User: The target is antibiotic biosynthesis monooxygenase from Pseudomonas: MTLSPTFTSLASLRARNGRSEELGERLLALVEPARRIEGCISHEVLRAPDDPDLWLLQGCWANQAALEHYCDGTCGQCLADVLQGTLVLEARYFTDHA

The starting nanobody, numbered sequentially like the target, is: EVQLVESGGGLVQPGGSLRLSCAASGFTYSPLQYGWFRQAPGQEREFVALILMGGSYTDYSDSAKGRFTISRDNAKNTVYLQMNSLKPEDTGVYFCAASSVWRPDDPDEADFYWGQGTQVTVSS

A model of the two together, with the target as the first chain:
């Protein structure tokens, strides 16, 4: 029986000038690998409706271990690779209860 | 509340080694990045090393490259700085820092939580 609330992850990524479409493509490539993690309820990429340079990575996880696996495993490395490249001006990572 | 507590500083001879530890608490989940910074008396705080989530990406100041290694243990919410081949110019207070913000072109110390610092003194 599951009584605890789900765990969420949210990252916002702001594209550098002129790089938003490429950023979106890189982020979309992360979706299927993240969804394969045991305990992933959902994982999706959204473009902010009022800000074409702002992208959101949203995840919903069944337990803390699944979220940690996402953050610390292959998906976390892939996200770090996107961050250290030339596409991202700014990123924020938000976690449940932070 | 978020707290970062450094340890492992001390007095060491030139050429020696120290391992600094930083215990983090009060984060619900691991921060996006950890960093080490240092400050000599009368100087501005300067970047030493950083490590991003996932643990594979690290970056170092020119003075730290090849001598210092940052690592993290997310299970213990702890970050380490292994310092080898220490020199007198490495003397200073070393601060652990953590952030959920990545802004590579315009880093802002205000985006970080900071520890109290641990003293490293390299002297013959």
């Amino acid at each position: 029986m599951t009584l605890s609330p789900t765990f969420t992850s949210l990252a916002s990524l702001r594209a550098r000038n002129g790089r938003s479409e490429e950023l979106g493509e890189r982020l979309l490539a992360l979706v299927e690998p993240a969804r394969r993690i045991e305990g992933c309820i959902s994982h999706e990429v959204l473009r902010a409706p009022d800000d074409p340079d702002l992208w959101l990575l949203q995840g919903c996880w069944a337990n803390q271990a699944a979220l940690e696996h996402y953050c610390d495993g292959t998906c976390g490395q892939c996200l770090a690779d996107v961050l250290q490249g030339t596409l991202v001006l700014e990123a924020r990572y938000f976690t449940d209860h932070a | 509340e978020v707290q970062l507590v450094e340890s492992g500083g001390g007095l060491v001879q030139p050429g020696g080694s120290l391992r600094l530890s930083c215990a983090a608490s009060g984060f619900t989940y691991s921060p996006l990045q950890y960093g080490w910074f240092r400050q000599a008396p009368g100087q501005e705080r300067e970047f030493v090393a950083l490590i991003l989530m996932g643990g594979s990406y690290t970056d170092y100041s020119d003075s730290a490259k090849g001598r210092f290694t940052i690592s993290r243990d997310n299970a213990k919410n702890t970050v380490y700085l292994q310092m080898n081949s220490l020199k007198p110019e490495d003397t200073g207070v070393y601060f652990c820092a953590a952030s959920s913000v990545w802004r590579p072109d315009d880093p802002d110390e205000a985006d970080f939580y900071w520890g109290q610092g641990t003293q490293v003194t390299v002297s013959s």

All structures and binding effects here are predictions, not laboratory measurements.

Is binding preserved, improved or reduced after mutating the binder's Trp102 to Tyr?

Expert: Reduced, by prediction. In CDR3, Trp102 rests against target Leu83, hydrogen bonds to its backbone, and pairs backbone to backbone with target Ala91. The tyrosine variant cannot be placed reliably, so its contacts are unknown. The starting design remains the current lead.

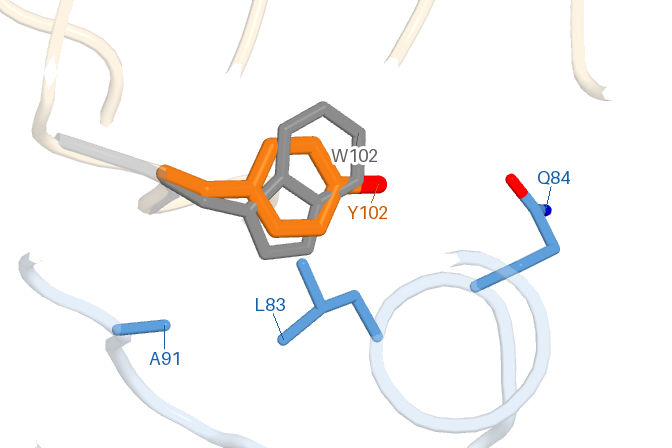
Trp102 to Tyr, with the old side chain gray, the new one orange, and target Leu83, Gln84 and Ala91 blue. These views use one predicted model apiece and draw its polar contacts as dashes; the text counts only contacts that most of the models share.

User: Does the Trp102 to Met variant bind more tightly than the current lead?

Expert: No, it is predicted to bind less tightly, so Trp102 stays. Again there is no dependable pose. Methionine is hydrophobic but lacks tryptophan's flat ring and NH donor, which may both matter beside target Leu83.

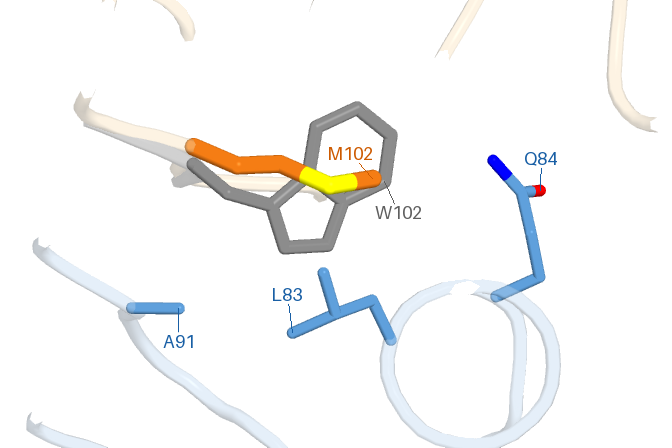
Trp102 to Met, beside target Leu83, Gln84 and Ala91.

User: How does Met53 to Trp change affinity for the target?

Expert: It probably raises it, according to the prediction. In CDR2, Met53 touches target Cys71 and Tyr93. Tryptophan keeps both and also reaches Tyr70 and Leu79, plausibly covering this largely hydrophobic patch better. This variant becomes the current lead.

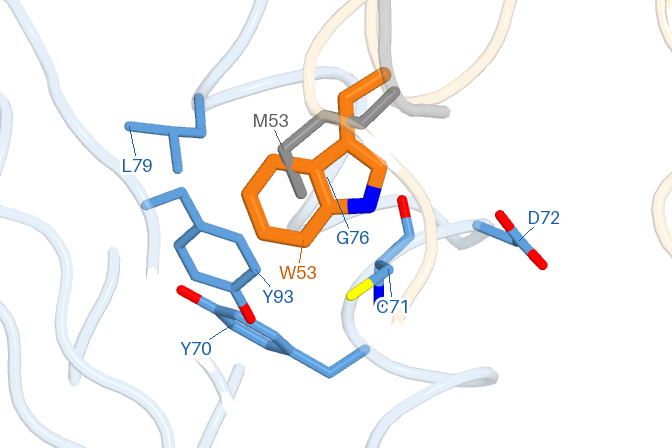
Met53 to Trp, among target Tyr70, Cys71, Leu79 and Tyr93.

User: With Trp53 in place, describe how the Trp102 to Tyr variant binds compared with the current lead.

Expert: It is modelled to bind more weakly and is set aside. Tyrosine keeps the packing against target Leu83 and the backbone pairing with Ala91, but loses the hydrogen bond to Leu83's backbone and the packing against Ala91. That suggests tryptophan's shape and ring NH matter beyond simply being aromatic.

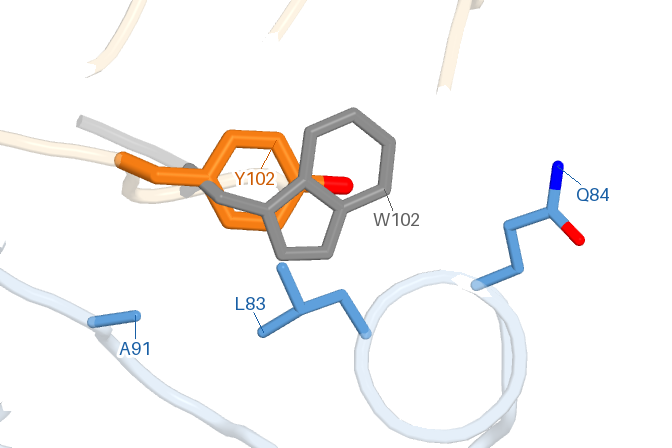
Trp102 to Tyr, near target Leu83, Gln84 and Ala91.

User: Does Val101 to Ile reduce the binder's affinity?

Expert: Yes, predicted affinity falls, so valine stays. Both versions of this CDR3 residue lie against target Arg92, and the contacts do not explain why the slightly larger isoleucine fares worse.

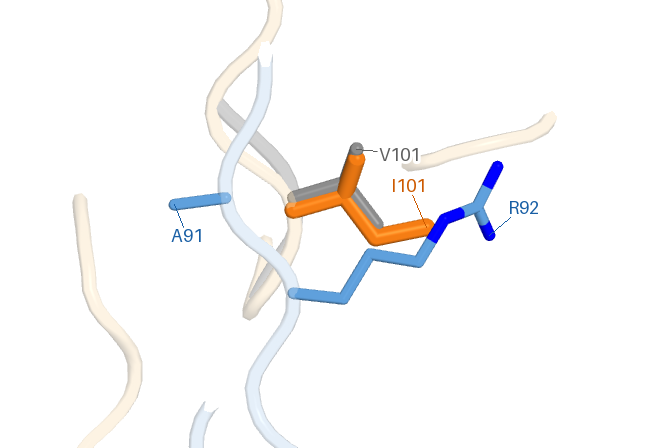
Val101 to Ile, beside target Ala91 and Arg92.

User: Is binding lost with Leu32 to Phe and Ser100 to Ala together?

Expert: Predicted binding declines, and neither mutation is kept. In the current lead, Leu32 of CDR1 only grazes target Leu83 and Ala91, while Ser100 of CDR3 pairs its backbone with that of target Tyr93. The variant has no trustworthy pose, and either mutation could be responsible.

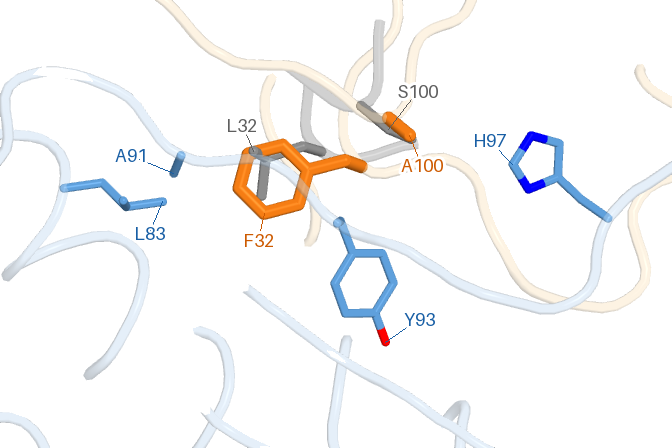
Leu32 to Phe and Ser100 to Ala, with target Leu83, Ala91, Tyr93 and His97.

User: Is binding preserved, improved or reduced following Trp102 to Leu?

Expert: Greatly reduced, in the prediction, so the current lead stands. The variant's placement is too uncertain to read contacts from. Leucine's side chain cannot donate a hydrogen bond to target Leu83 and offers less surface than tryptophan, which may contribute.

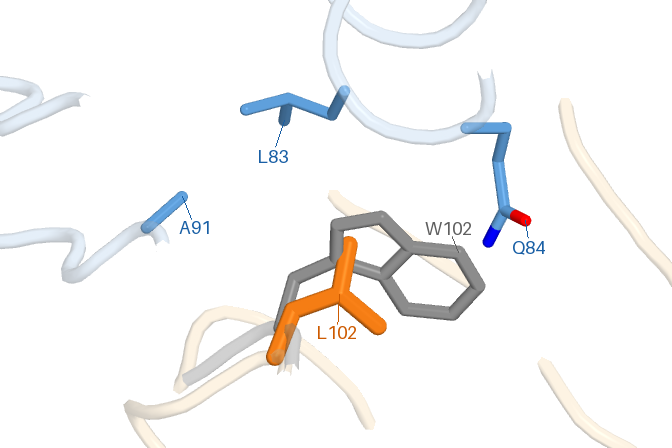
Trp102 to Leu, beside target Leu83, Gln84 and Ala91.

User: Does the Thr28 to Lys variant bind more tightly than the current lead?

Expert: No, it is expected to bind about as tightly. Thr28 in CDR1 just brushes target Thr95, whereas the longer lysine leans on target His97. That contact brings no evident benefit, and Thr28 stays.

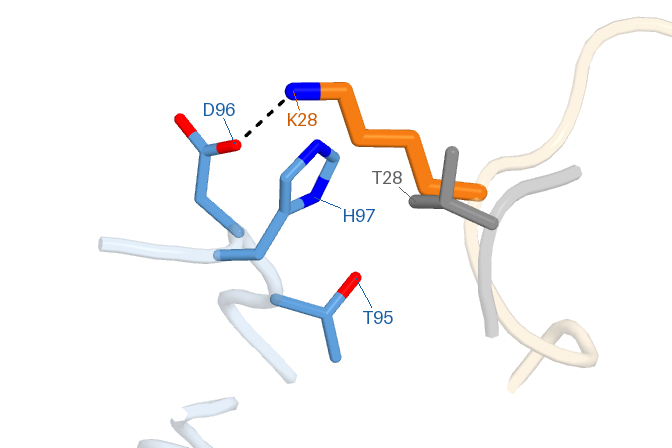
Thr28 to Lys, near target Thr95, Asp96 and His97.

User: How do Tyr29 to Thr and Tyr57 to Ser together change affinity?

Expert: They probably raise it, as modelled. In CDR1, Thr29 keeps tyrosine's contact with target Thr95 and adds Leu67. In CDR2, Ser57 still touches target Gln84 and gains hydrogen bonds to Gln77 and Asp81, so a small hydroxyl side chain may suit this polar stretch of helix. The binder's Trp53 also trades target Tyr70 for Gly76. Neither mutation can be credited alone, and both enter the current lead.

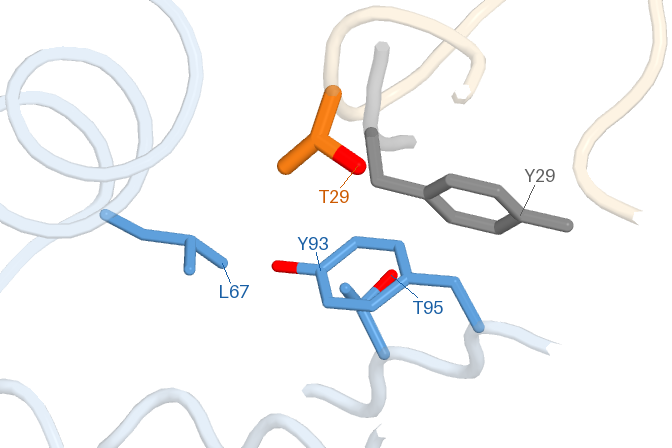
Tyr29 to Thr, with target Leu67, Tyr93 and Thr95.

User: Describe how the Thr29 to Leu variant binds compared with the current lead.

Expert: Its computed binding is weaker. Leucine keeps target Thr95 but touches Phe94 instead of Leu67. Elsewhere, the binder's Thr28 loses a backbone hydrogen bond to target Gln64, and Trp53 loses contact with target Gly76, suggesting that the binder shifts to accommodate leucine. Thr29 stays.

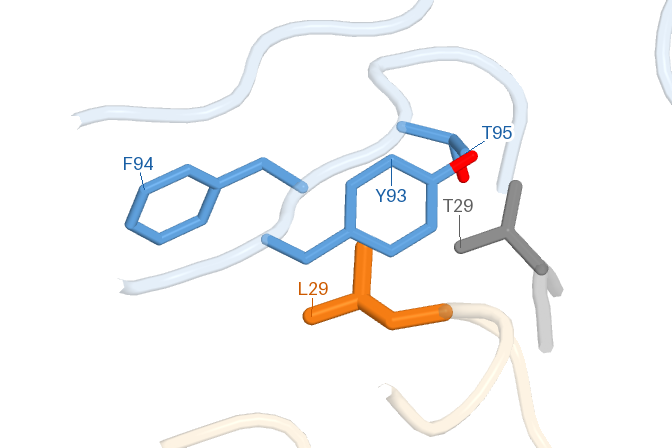
Thr29 to Leu, with the old binder laid onto the new pose near target Tyr93, Phe94 and Thr95.

User: Does Trp53 to Ile reduce the binder's affinity?

Expert: No, it raises predicted affinity. Isoleucine keeps target Cys71, Gly76 and Tyr93 while giving up Leu79. The binder's Thr28 now meets target Thr95, and Ser100 gains a hydrogen bond to the backbone of target Tyr93, though Ser57 loses its bond to target Asp81. A compact hydrophobic residue may let the neighboring loops settle better, so fit seems to matter more than bulk. Ile53 joins the current lead.

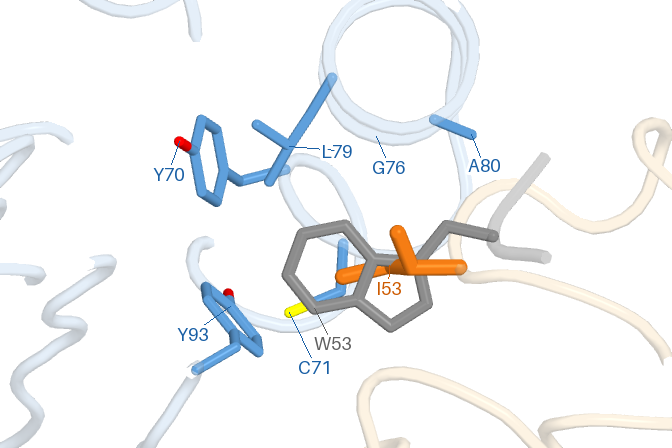
Trp53 to Ile, among target Cys71, Gly76, Leu79 and Tyr93.

User: Is binding lost with Thr29 to Leu now that Ile53 is present?

Expert: No, it is predicted to be roughly preserved. Thr29 touches target Leu67 and hydrogen bonds to Thr95. Leucine gives up that bond but nestles against target Ser9, Leu67, Cys71, Tyr93 and Thr95. Nearby contacts rearrange too, with the binder's Leu32 exchanging target Leu83 for Arg92. Added packing may offset the lost bond, and the effect of this mutation evidently depends on its surroundings. The current lead keeps Thr29.

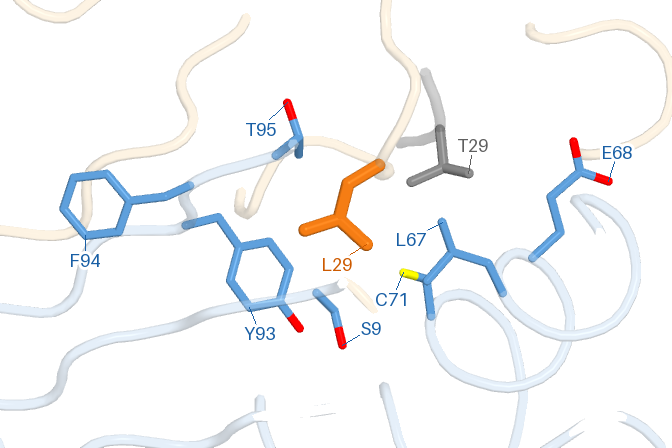
Thr29 to Leu, among target Ser9, Leu67, Cys71, Tyr93 and Thr95.

User: Is binding preserved, improved or reduced following Leu32 to Val?

Expert: Sharply reduced, by prediction. Leu32 sits against target Leu83 and Tyr93, which the shorter valine scarcely reaches. The binder's Thr28 also loses its contacts with target Gln64 and Thr95, and Thr29 loses target Leu67, so leucine may help seat CDR1 as a whole. It is retained.

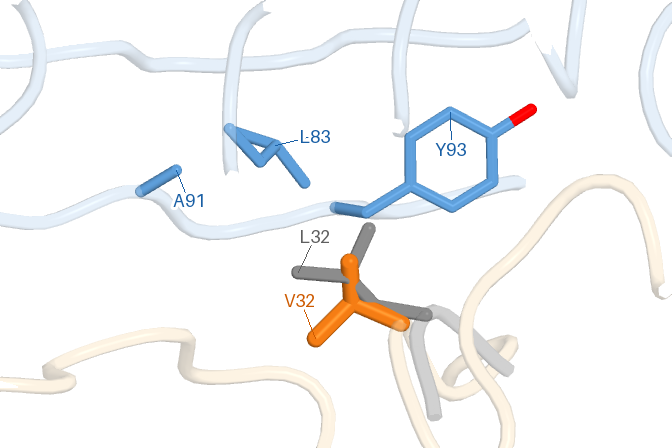
Leu32 to Val, near target Leu83, Ala91 and Tyr93.

User: Does the variant combining Thr29 to Leu and Val101 to Ile bind more tightly than the current lead?

Expert: No, about as tightly in the prediction. Leu29 replaces the hydrogen bond to target Thr95 with packing on Ser9, Cys71 and Tyr93, while keeping Leu67. Ile101 touches target Arg92 as valine does. The binder's Gly54 and Ser100 each lose a hydrogen bond to the target backbone, at Cys71 and Tyr93 respectively. Gains and losses may cancel, and neither mutation is carried forward.

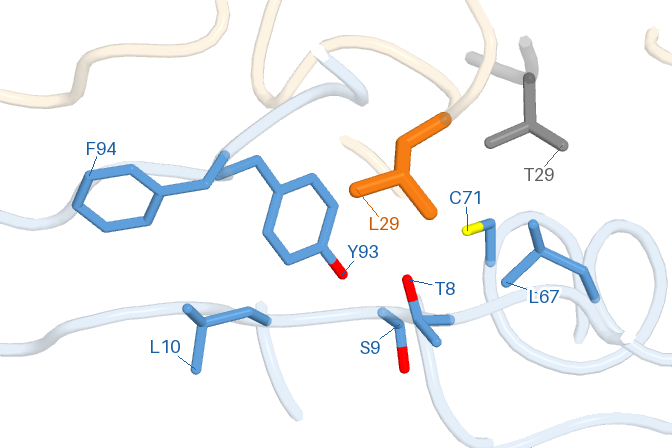
Thr29 to Leu, with target Ser9, Leu67, Cys71 and Tyr93.

User: How does Ser56 to Arg change affinity?

Expert: It probably leaves it about the same, as computed. Either residue at this CDR2 position touches target Gln77 and makes a backbone hydrogen bond with it. Arginine's charge finds no apparent partner, and Ser56 stays.

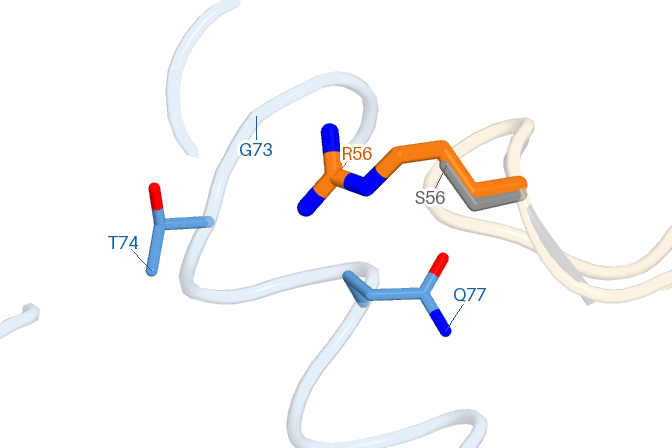
Ser56 to Arg, near target Gly73, Thr74 and Gln77.

User: Describe how the Leu32 to Trp variant binds compared with the current lead.

Expert: It is predicted to bind far more weakly and is dropped. Tryptophan keeps target Leu83 and Tyr93, adds Ala11, Leu79, Ala91 and Arg92, and hydrogen bonds to Ala91's backbone. However, the binder's Ser30 trades its hydrogen bond to target Asp72 for contact with Cys71, while Ile53 and Ser56 stop packing against target Gly76 and Gln77, respectively. The large ring may gain its own contacts by displacing its neighbors.

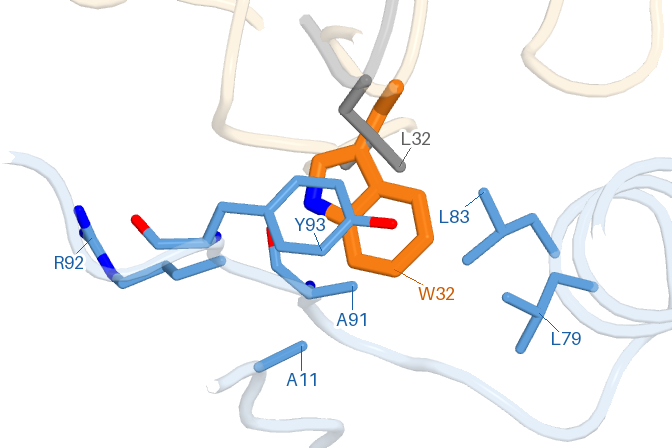
Leu32 to Trp, among target Ala11, Leu79, Leu83, Ala91, Arg92 and Tyr93.

User: Does Leu32 to Tyr reduce the binder's affinity?

Expert: Yes, predicted affinity drops steeply, so Leu32 stays. No reliable pose emerges to explain it, though a rigid ring with a polar tip may fit poorly where leucine meets target Leu83 and Tyr93.

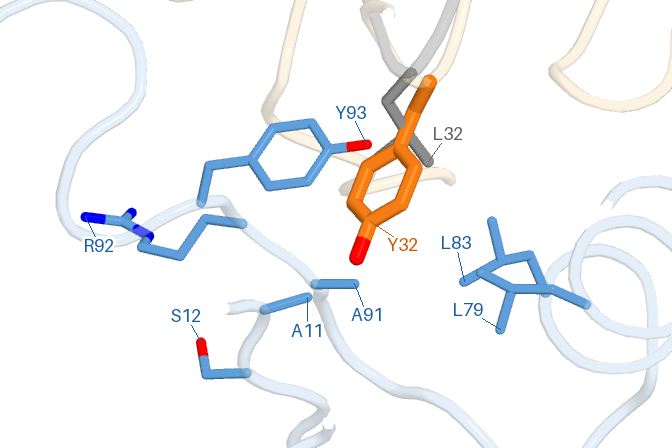
Leu32 to Tyr, with target Leu79, Leu83, Ala91 and Tyr93.

User: Which design is best overall?

Expert: The one carrying Tyr29 to Thr, Met53 to Ile and Tyr57 to Ser. It is predicted to bind far better than the starting nanobody, with moderate confidence in its interface.

Its sequence is: EVQLVESGGGLVQPGGSLRLSCAASGFTTSPLQYGWFRQAPGQEREFVALILIGGSSTDYSDSAKGRFTISRDNAKNTVYLQMNSLKPEDTGVYFCAASSVWRPDDPDEADFYWGQGTQVTVSS

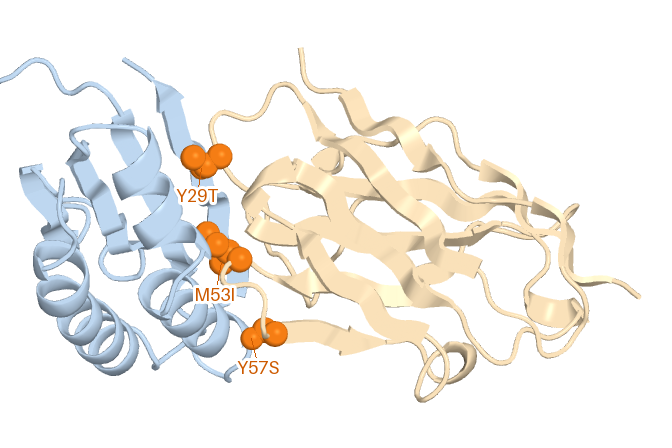
The final complex, with the target pale blue, the binder pale orange, and side chains that differ from the start as orange spheres.

User: What does this target want from a binder?

Expert: The predictions favor closely fitted hydrophobic side chains around target Leu83, Tyr93 and Cys71. On the binder, that means tryptophan at 102 for packing and hydrogen bonding, medium-sized leucine at 32, and compact isoleucine at 53. Small hydroxyl residues at 29 and 57, favored as a pair, hydrogen bond to target Thr95 and to Gln77 and Gln84, respectively.

The modelled interface also uses backbone pairing from the binder's Gly54, Ser100 and Trp102 to target Cys71, Tyr93 and Ala91. Salt bridges join the binder's Arg72, Arg103 and Asp105 to target Asp72, Glu90 and Arg16, in that order, though no variant tests them.

The predictions argue against Tyr, Met or Leu at 102, against Val, Trp or Tyr at 32, and against Ile at 101 on its own. Lys28 and Arg56 offer no clear gain, and Leu29 is neutral or harmful depending on its neighbors. Above all, they favor side chains that fit without disturbing the surrounding loops over those that simply touch more of the target.